Designing a Minibinder for Ribosomal Protein bL12

The surface our binder covers on large ribosomal subunit protein bL12 is mostly helical, with exposed hydrophobic side chains among several lysines and an arginine. The starting minibinder, 90 residues long, lays its second and fourth helices across it.

Target sequence: MEGMVKIIEQMSVLELSELVKVLEDRFGVSAAPAVAAVAAAGAPGAGAGAEEEKSVFDVILTDIGPKKINVIKEVRALTSLGLKEAKDLVEAAPKEVKTELPKEEAEKMKKQLEAAGAKVELK

Starting binder: SDDWKIDKILDLLKKVLDPYIREFVLDVGGDLENLAEKVRSKKDLEKVEKALDALAEIVEAVGKDEKKVEKNLDKLAEYVEELEKAAANQ

In silico complex, binder last:
């Protein structure tokens, strides 16, 4: 009996520690959208006079796969859409998630959506 | 003072092993917590509880009953949208 009580207490402490870490990471991610928005707003708006079309891509969600919730979660993280809007976007596939992204951002977004189980094309 | 909402979210997280579902619960639960702070009416606070119930049903049904997941996702999305509108009009 004594050993089982200690194991339960140790598991509870470890679970709480893990949850605190998860919440800190999620709060960091939640604060990161605000920080990312500030960084995006602070970016210079100067565009090149000539268009270099090959450097921007549209991210197209072509198939959501079998795990709709996972894809909705990633769309919300990537687009900052509300739940209803993200759900509607995912259900409307094939659908553009983002347009005119730099190649690196488009590829990162593609990888993240594919990890959630979706099929994605860059155009 | 309103720790029951946080406790419910934490309880849901303990049941979820899939990191994507876990993150979905955190994101939506955080939205509901923020909305609960902004709305004032008893009707809107009860809607927060209904949204949390729908979220819990999704967690229980994921990978088991996809019709139940779809039904509760529809409810959850509707409740959240209505709460967002209520909060904006407060």

All structures and binding effects here are model predictions, so experiments might show something different. Edits are always made to the binder's current lead.

1. Problem: On binder helix 2, Tyr20 rests against target Asn70, Glu74 and Ala116, and Ile21 against target Ile69. Can Y20I/I21F out-bind the start? Solution: Yes, it is predicted to, and it becomes the current lead. Ile20 keeps those partners and adds target Lys73, while Phe21 stays on Ile69. Better hydrophobic packing may be responsible, through either edit.

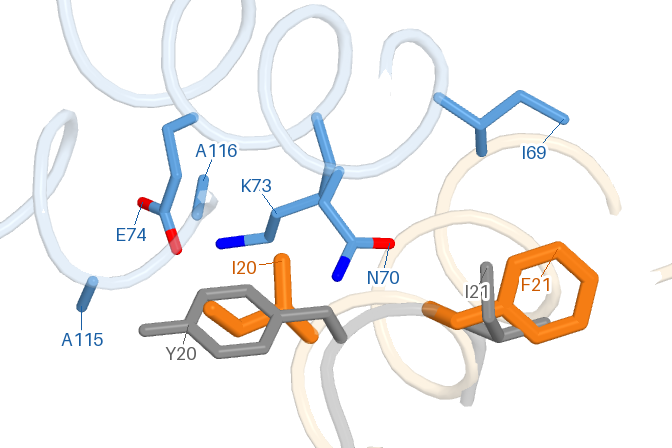
Y20I/I21F beside target Ile69, Asn70 and Lys73, with old side chains gray, new ones orange and target residues blue. Throughout, dashed lines are the polar contacts of just the one model drawn; some don't hold up in repeat predictions, and the text doesn't count them.

2. Problem: Binder Ile20 touches target Lys73 and its neighbors, and Asp31, also on helix 2, forms a salt bridge with target Arg76. Would I20Y/D31I be worth keeping? Solution: No, predicted binding declines. Tyr20 trades Lys73 for target Ala115, and Ile31 only grazes Arg76. Either loss could matter, even though binder Asp27 takes over the bridge.

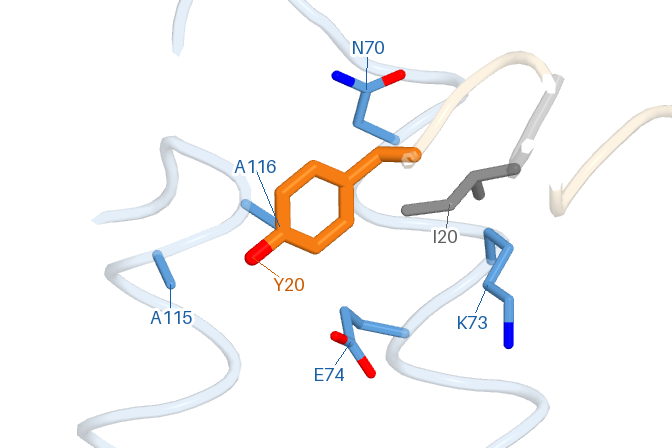
I20Y beside target Asn70, Lys73 and Ala115.

3. Problem: Binder Ile20 lies against target Glu74, and Leu76 on helix 4 against target Leu83. Is I20E/L76Y likely to harm binding? Solution: Yes, the predicted harm is large. No reliable complex emerges, so repulsion from Glu74 and crowding at Leu83 are only possibilities.

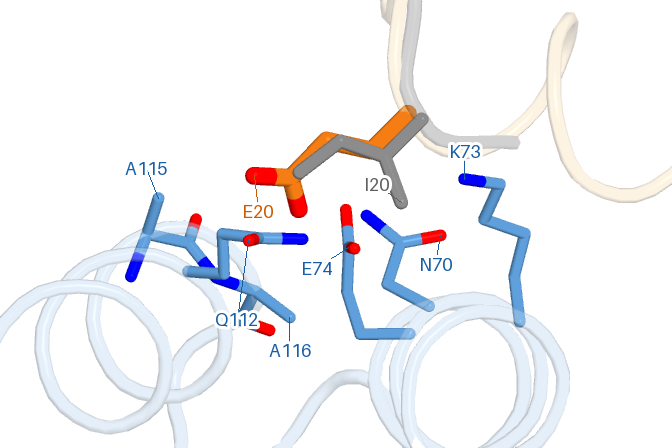
I20E overlaid on the earlier pose, near target Lys73 and Glu74.

4. Problem: On binder helix 2, Phe24 spans target Ile69, Lys73 and Leu83, and Val28 also meets Leu83; binder Glu46 on helix 3 has no steady partner. Is binding lost with F24H/V28A/E46H? Solution: Yes, modelled binding falls steeply. The candidate cannot be placed with confidence, perhaps because polar histidine and small alanine cover the hydrophobic patch poorly.

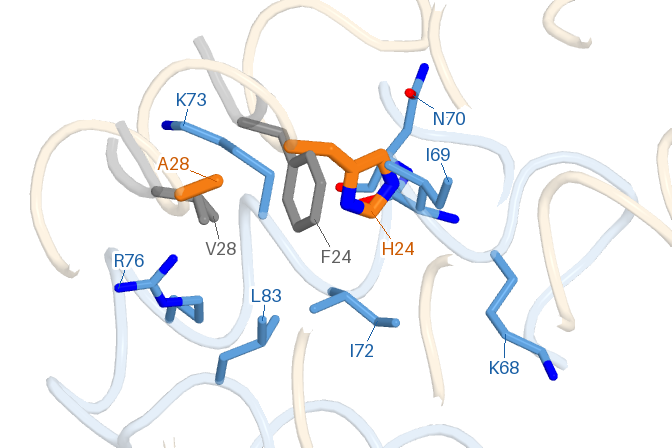
F24H/V28A overlaid on the earlier pose, near target Ile69, Lys73 and Leu83.

5. Problem: Binder Glu23 on helix 2 pairs with target Lys73, and Asp74 on helix 4 with target Lys87. Does E23F/D74Y reduce binding? Solution: Yes, greatly, by prediction. The binding position becomes uncertain, plausibly because neutral rings cannot replace the salt bridges.

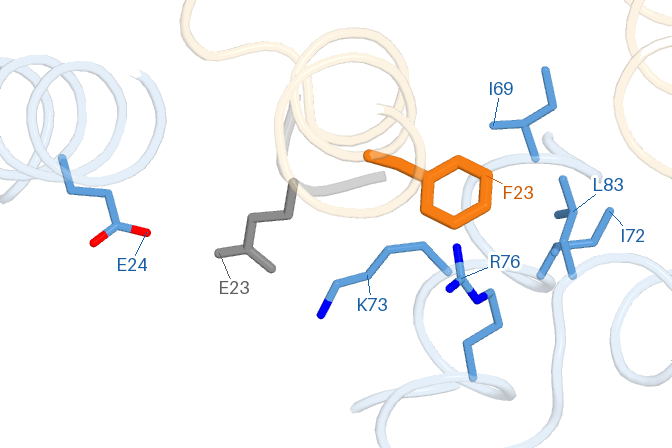
E23F overlaid on the earlier pose, near target Lys73.

6. Problem: Binder loop residue Asp18 bridges to target Lys67 and hydrogen-bonds to target Asn70, while Glu78 on helix 4 pairs with target Lys84. Can D18S/E78H out-bind the current lead? Solution: No, it is predicted to fall short. Ser18 merely brushes Asn70, and His78 has no lasting contact. Losing the charge pairs probably outweighs a new contact between binder Ile6 and target Leu19.

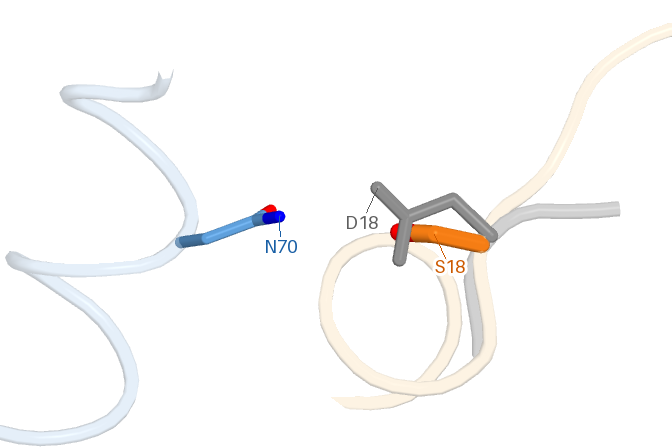
D18S beside target Asn70.

7. Problem: Binder Glu23 pairs with target Lys73, whereas Asp3 on helix 1 and Ala36 on helix 2 lack steady partners. Would D3L/E23Y/A36M be worth adopting? Solution: No, computed binding weakens. Leu3 skims target Gly3, Met36 stays unengaged, and Tyr23 leans on Lys73 without the salt bridge, a likely cost.

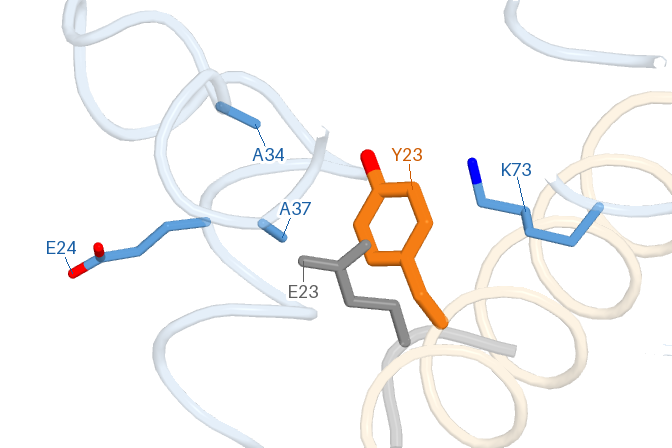
E23Y near target Lys73 and Glu24.

8. Problem: Binder Ile6 on helix 1 and loop residue Leu17 make no steady contact, while Glu23 holds target Lys73. Is I6Y/L17I/E23R likely to be harmful? Solution: Yes, weaker binding is expected. Tyr6 reaches target Met4 and Ile7, and Ile17 finds no partner. Arg23 puts a positive charge against Lys73, which suggests repulsion.

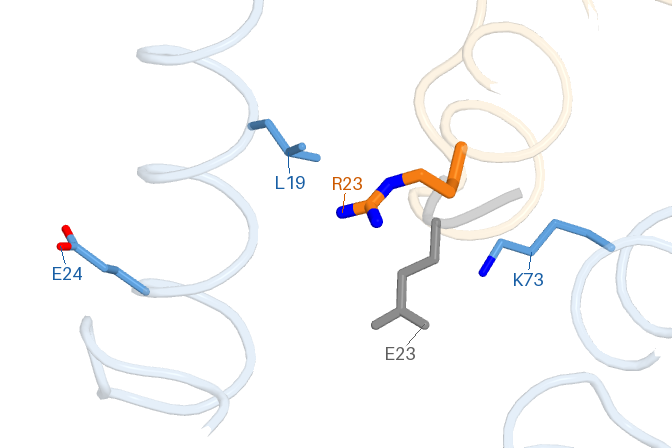
E23R near target Lys73, Leu19 and Glu24.

9. Problem: Neither Asp3 nor Ile6 on binder helix 1 touches the target consistently. Is binding lost with D3G/I6V? Solution: No, predicted binding is roughly preserved, and the current lead stays. The smaller replacements are equally unengaged, so there was probably little to lose.

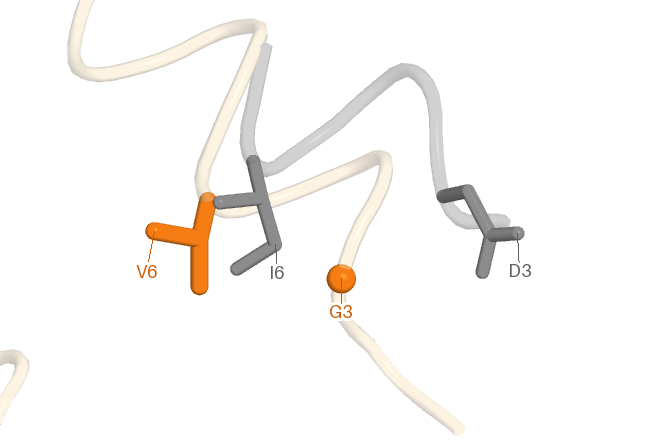
D3G/I6V, with no target residue close enough to draw.

10. Problem: Binder Phe24 covers target Ile69, Lys73 and Leu83, and Leu26 on the same helix meets target Leu16 and Val20. Does F24Y/L26D reduce binding? Solution: Yes, the predicted drop is severe. No dependable arrangement is found. Burying either a hydroxyl or a charge against hydrophobic partners could be costly.

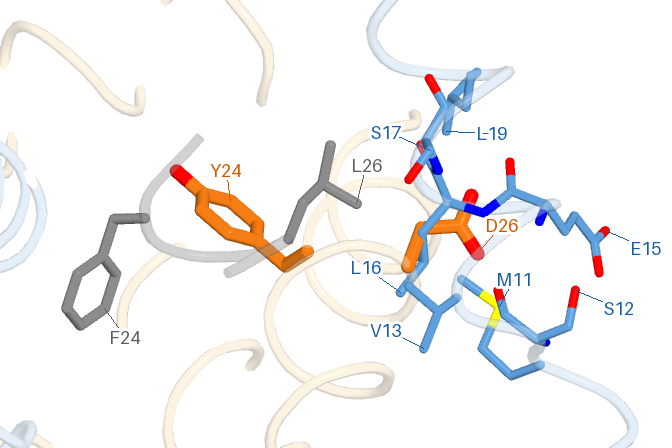
F24Y/L26D overlaid on the earlier pose, near target Val13, Leu16 and Leu19.

11. Problem: Binder Ser1, at the chain's tip, has no steady partner, and Glu33 on helix 2 touches target Val13. Can S1M/E33M out-bind the current lead? Solution: No, the prediction is about a tie, and the edits are dropped. Neither methionine settles on the target, suggesting that the Val13 contact matters little.

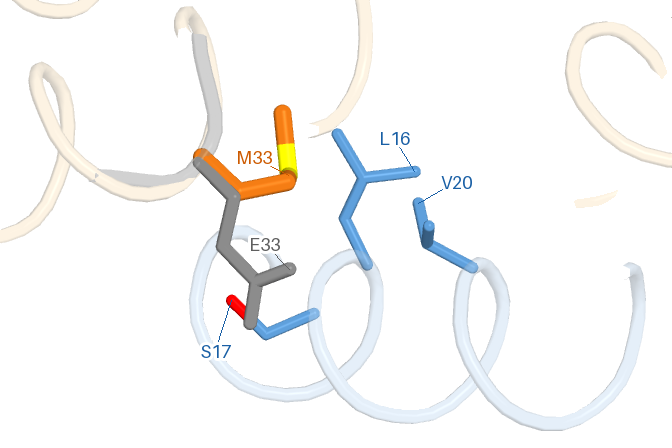
E33M near target Leu16, Ser17 and Val20.

12. Problem: Binder Asp18 engages target Lys67 and Asn70, and Glu78 engages target Lys84. Would D18F/E78R be worth keeping? Solution: No, modelled binding declines sharply. With no trustworthy complex, we can only infer that removing both acids, and setting arginine near a lysine, spoils the charge match.

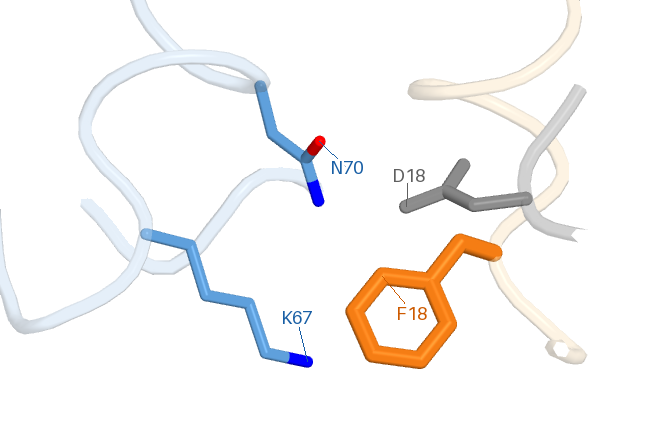
D18F beside target Lys67 and Asn70.

13. Problem: Binder Asp2, in the opening loop, has no steady contact, and Glu78 pairs with target Lys84. Is D2F/E78D likely to harm binding? Solution: No, a large benefit is predicted, and this candidate becomes the current lead. Asp78 keeps the bridge, and Phe2 gains no partner. The shorter acid may suit the shifted pose, but the contacts do not explain so large a gain.

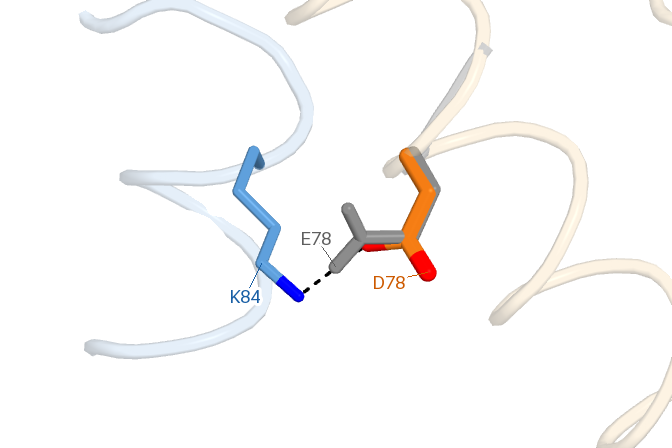
E78D beside target Lys84.

14. Problem: Binder Phe24 and Leu76 both press on target Leu83, with Phe24 also reaching target Ile69 and Lys73. Is binding lost with F24V/L76E? Solution: Yes, computed binding falls heavily. The binder has no convincing placement; valine may be too short for the patch, and glutamate too polar.

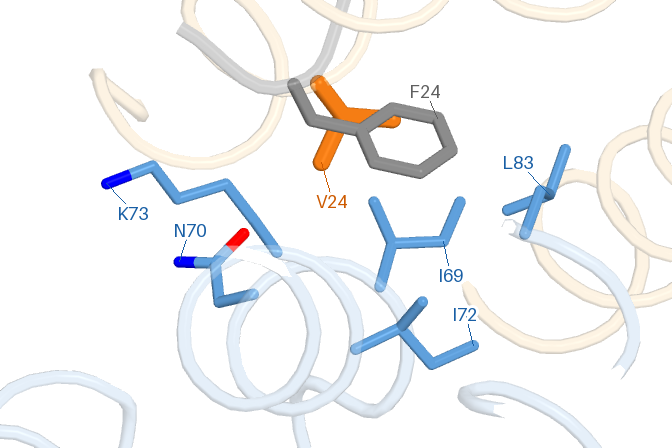
F24V overlaid on the earlier pose, near target Ile69, Lys73 and Leu83.

15. Problem: On binder helix 2, Asp27 only brushes target Lys73 and Arg76; binder Lys38, like Leu52 on helix 3, lacks a steady partner. Does D27E/K38I/L52F reduce binding? Solution: No, predicted binding increases, making this the current lead. Glu27 lies along Lys73 and forms a salt bridge, and binder Phe21 gains a backbone hydrogen bond to target Asn70. Glutamate's extra reach plausibly helps, though Ile38 and Phe52, still unengaged, could act indirectly.

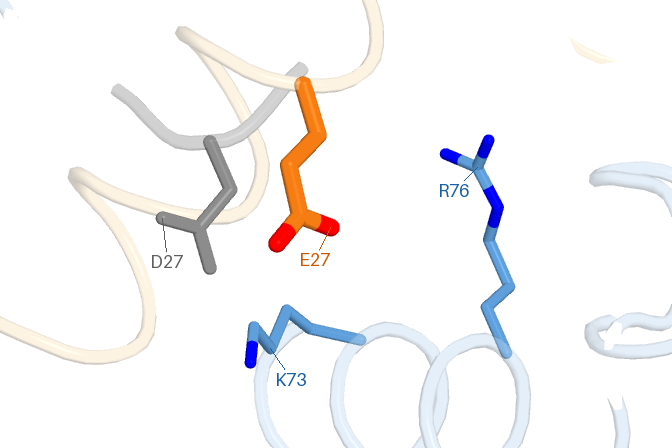
D27E beside target Lys73 and Arg76.

16. Problem: Binder Leu26 now has no steady contact, and Ala77 on helix 4 sits against target Leu83 and Lys84. Can L26V/A77L out-bind the current lead? Solution: No, it is predicted to fall far short. Leu77 adds target Lys87, but binder Leu76 comes off Leu83. The added bulk may wedge the surfaces apart.

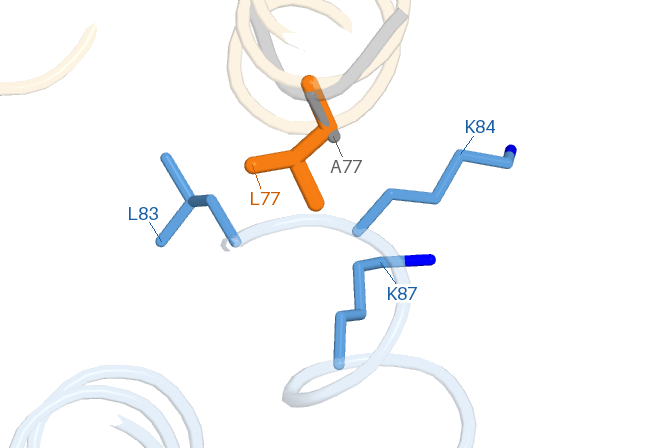
A77L beside target Leu83, Lys84 and Lys87.

17. Problem: Binder Phe24 covers target Ile69, Lys73 and Leu83, sharing the last with binder Val28. Would F24I/V28Q be worth adopting? Solution: No, expected binding is much weaker. No reliable pose remains, perhaps because isoleucine lacks the ring's breadth and glutamine is polar.

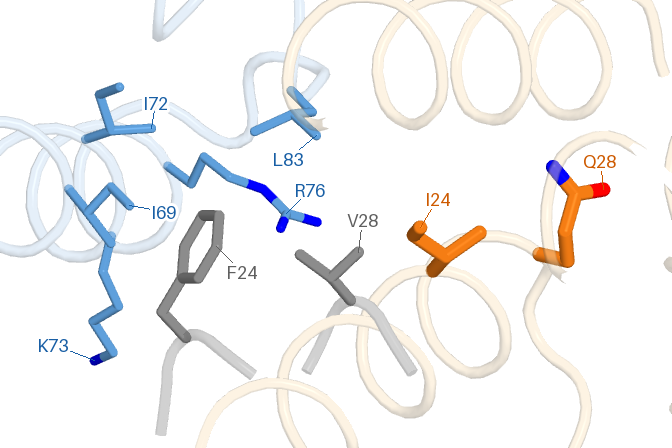
F24I/V28Q overlaid on the earlier pose, near target Ile69, Lys73 and Leu83.

18. Problem: Binder Ile20 touches target Asn70, Lys73, Glu74 and Ala116, and binder Asp74 bridges to target Lys87. Is I20Q/D74Q likely to be harmful? Solution: Yes, predicted binding declines. Gln20 hydrogen-bonds to Glu74 but leaves Lys73, and Gln74 hydrogen-bonds to Lys87, which now pairs with binder Glu70. These new bonds apparently do not repay the original packing and bridge.

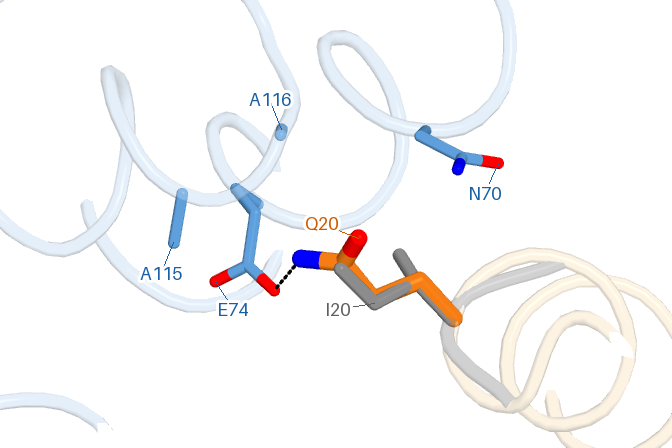
I20Q beside target Asn70, Glu74 and Ala116.

19. Problem: Binder Phe21 meets target Ile69 and Asn70, Asp31 pairs with target Arg76, and Glu70 on helix 4 pairs with target Lys68. Does F21I/D31Y/E70M reduce binding? Solution: Yes, drastically, in the model. The complex is too uncertain to read, but losing a ring along with both acids is a plausible cause.

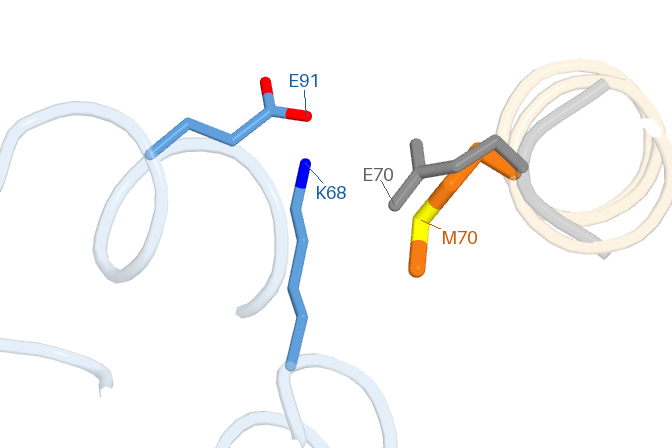
E70M beside target Lys68 and Glu91.

Candidate 15 is the best overall. It carries D2F/Y20I/I21F/D27E/K38I/L52F/E78D and is predicted to bind far better than the start, with a confidently modelled interface.

Final binder: SFDWKIDKILDLLKKVLDPIFREFVLEVGGDLENLAEIVRSKKDLEKVEKAFDALAEIVEAVGKDEKKVEKNLDKLADYVEELEKAAANQ

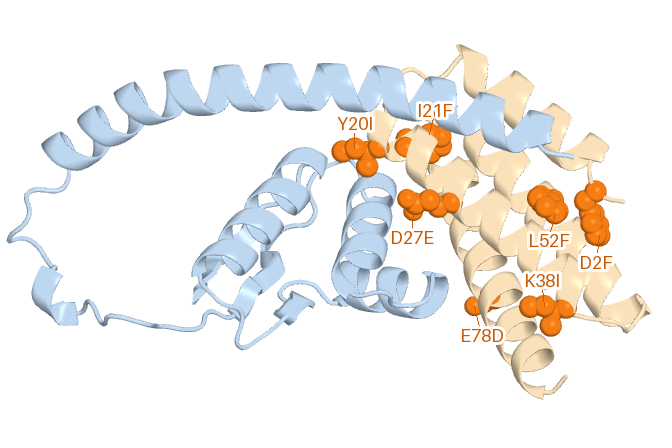
The final complex, with the target pale blue, the binder pale orange and side chains that differ from the start as orange spheres.

So what does this target want? The predictions favor a hydrophobic center: binder Phe21 and Phe24 over target Ile69, and binder Phe24, Val28, Leu76, Ala77 and Val80 around target Leu83. Beside it they favor isoleucine at binder position 20, reaching target Lys73 and Ala116.

Around that center they favor acids facing the target's positive charges: binder Asp18 for target Lys67, Glu23 and Glu27 for Lys73, Asp31 for Arg76, Glu70 for Lys68, Asp74 for Lys87, and Asp78 for Lys84. Because edits always come in groups here, no single preference is isolated. Taken together, the predictions advise against replacing binder Phe24, making the center polar, enlarging Ala77, or exchanging those acids for neutral or positive side chains.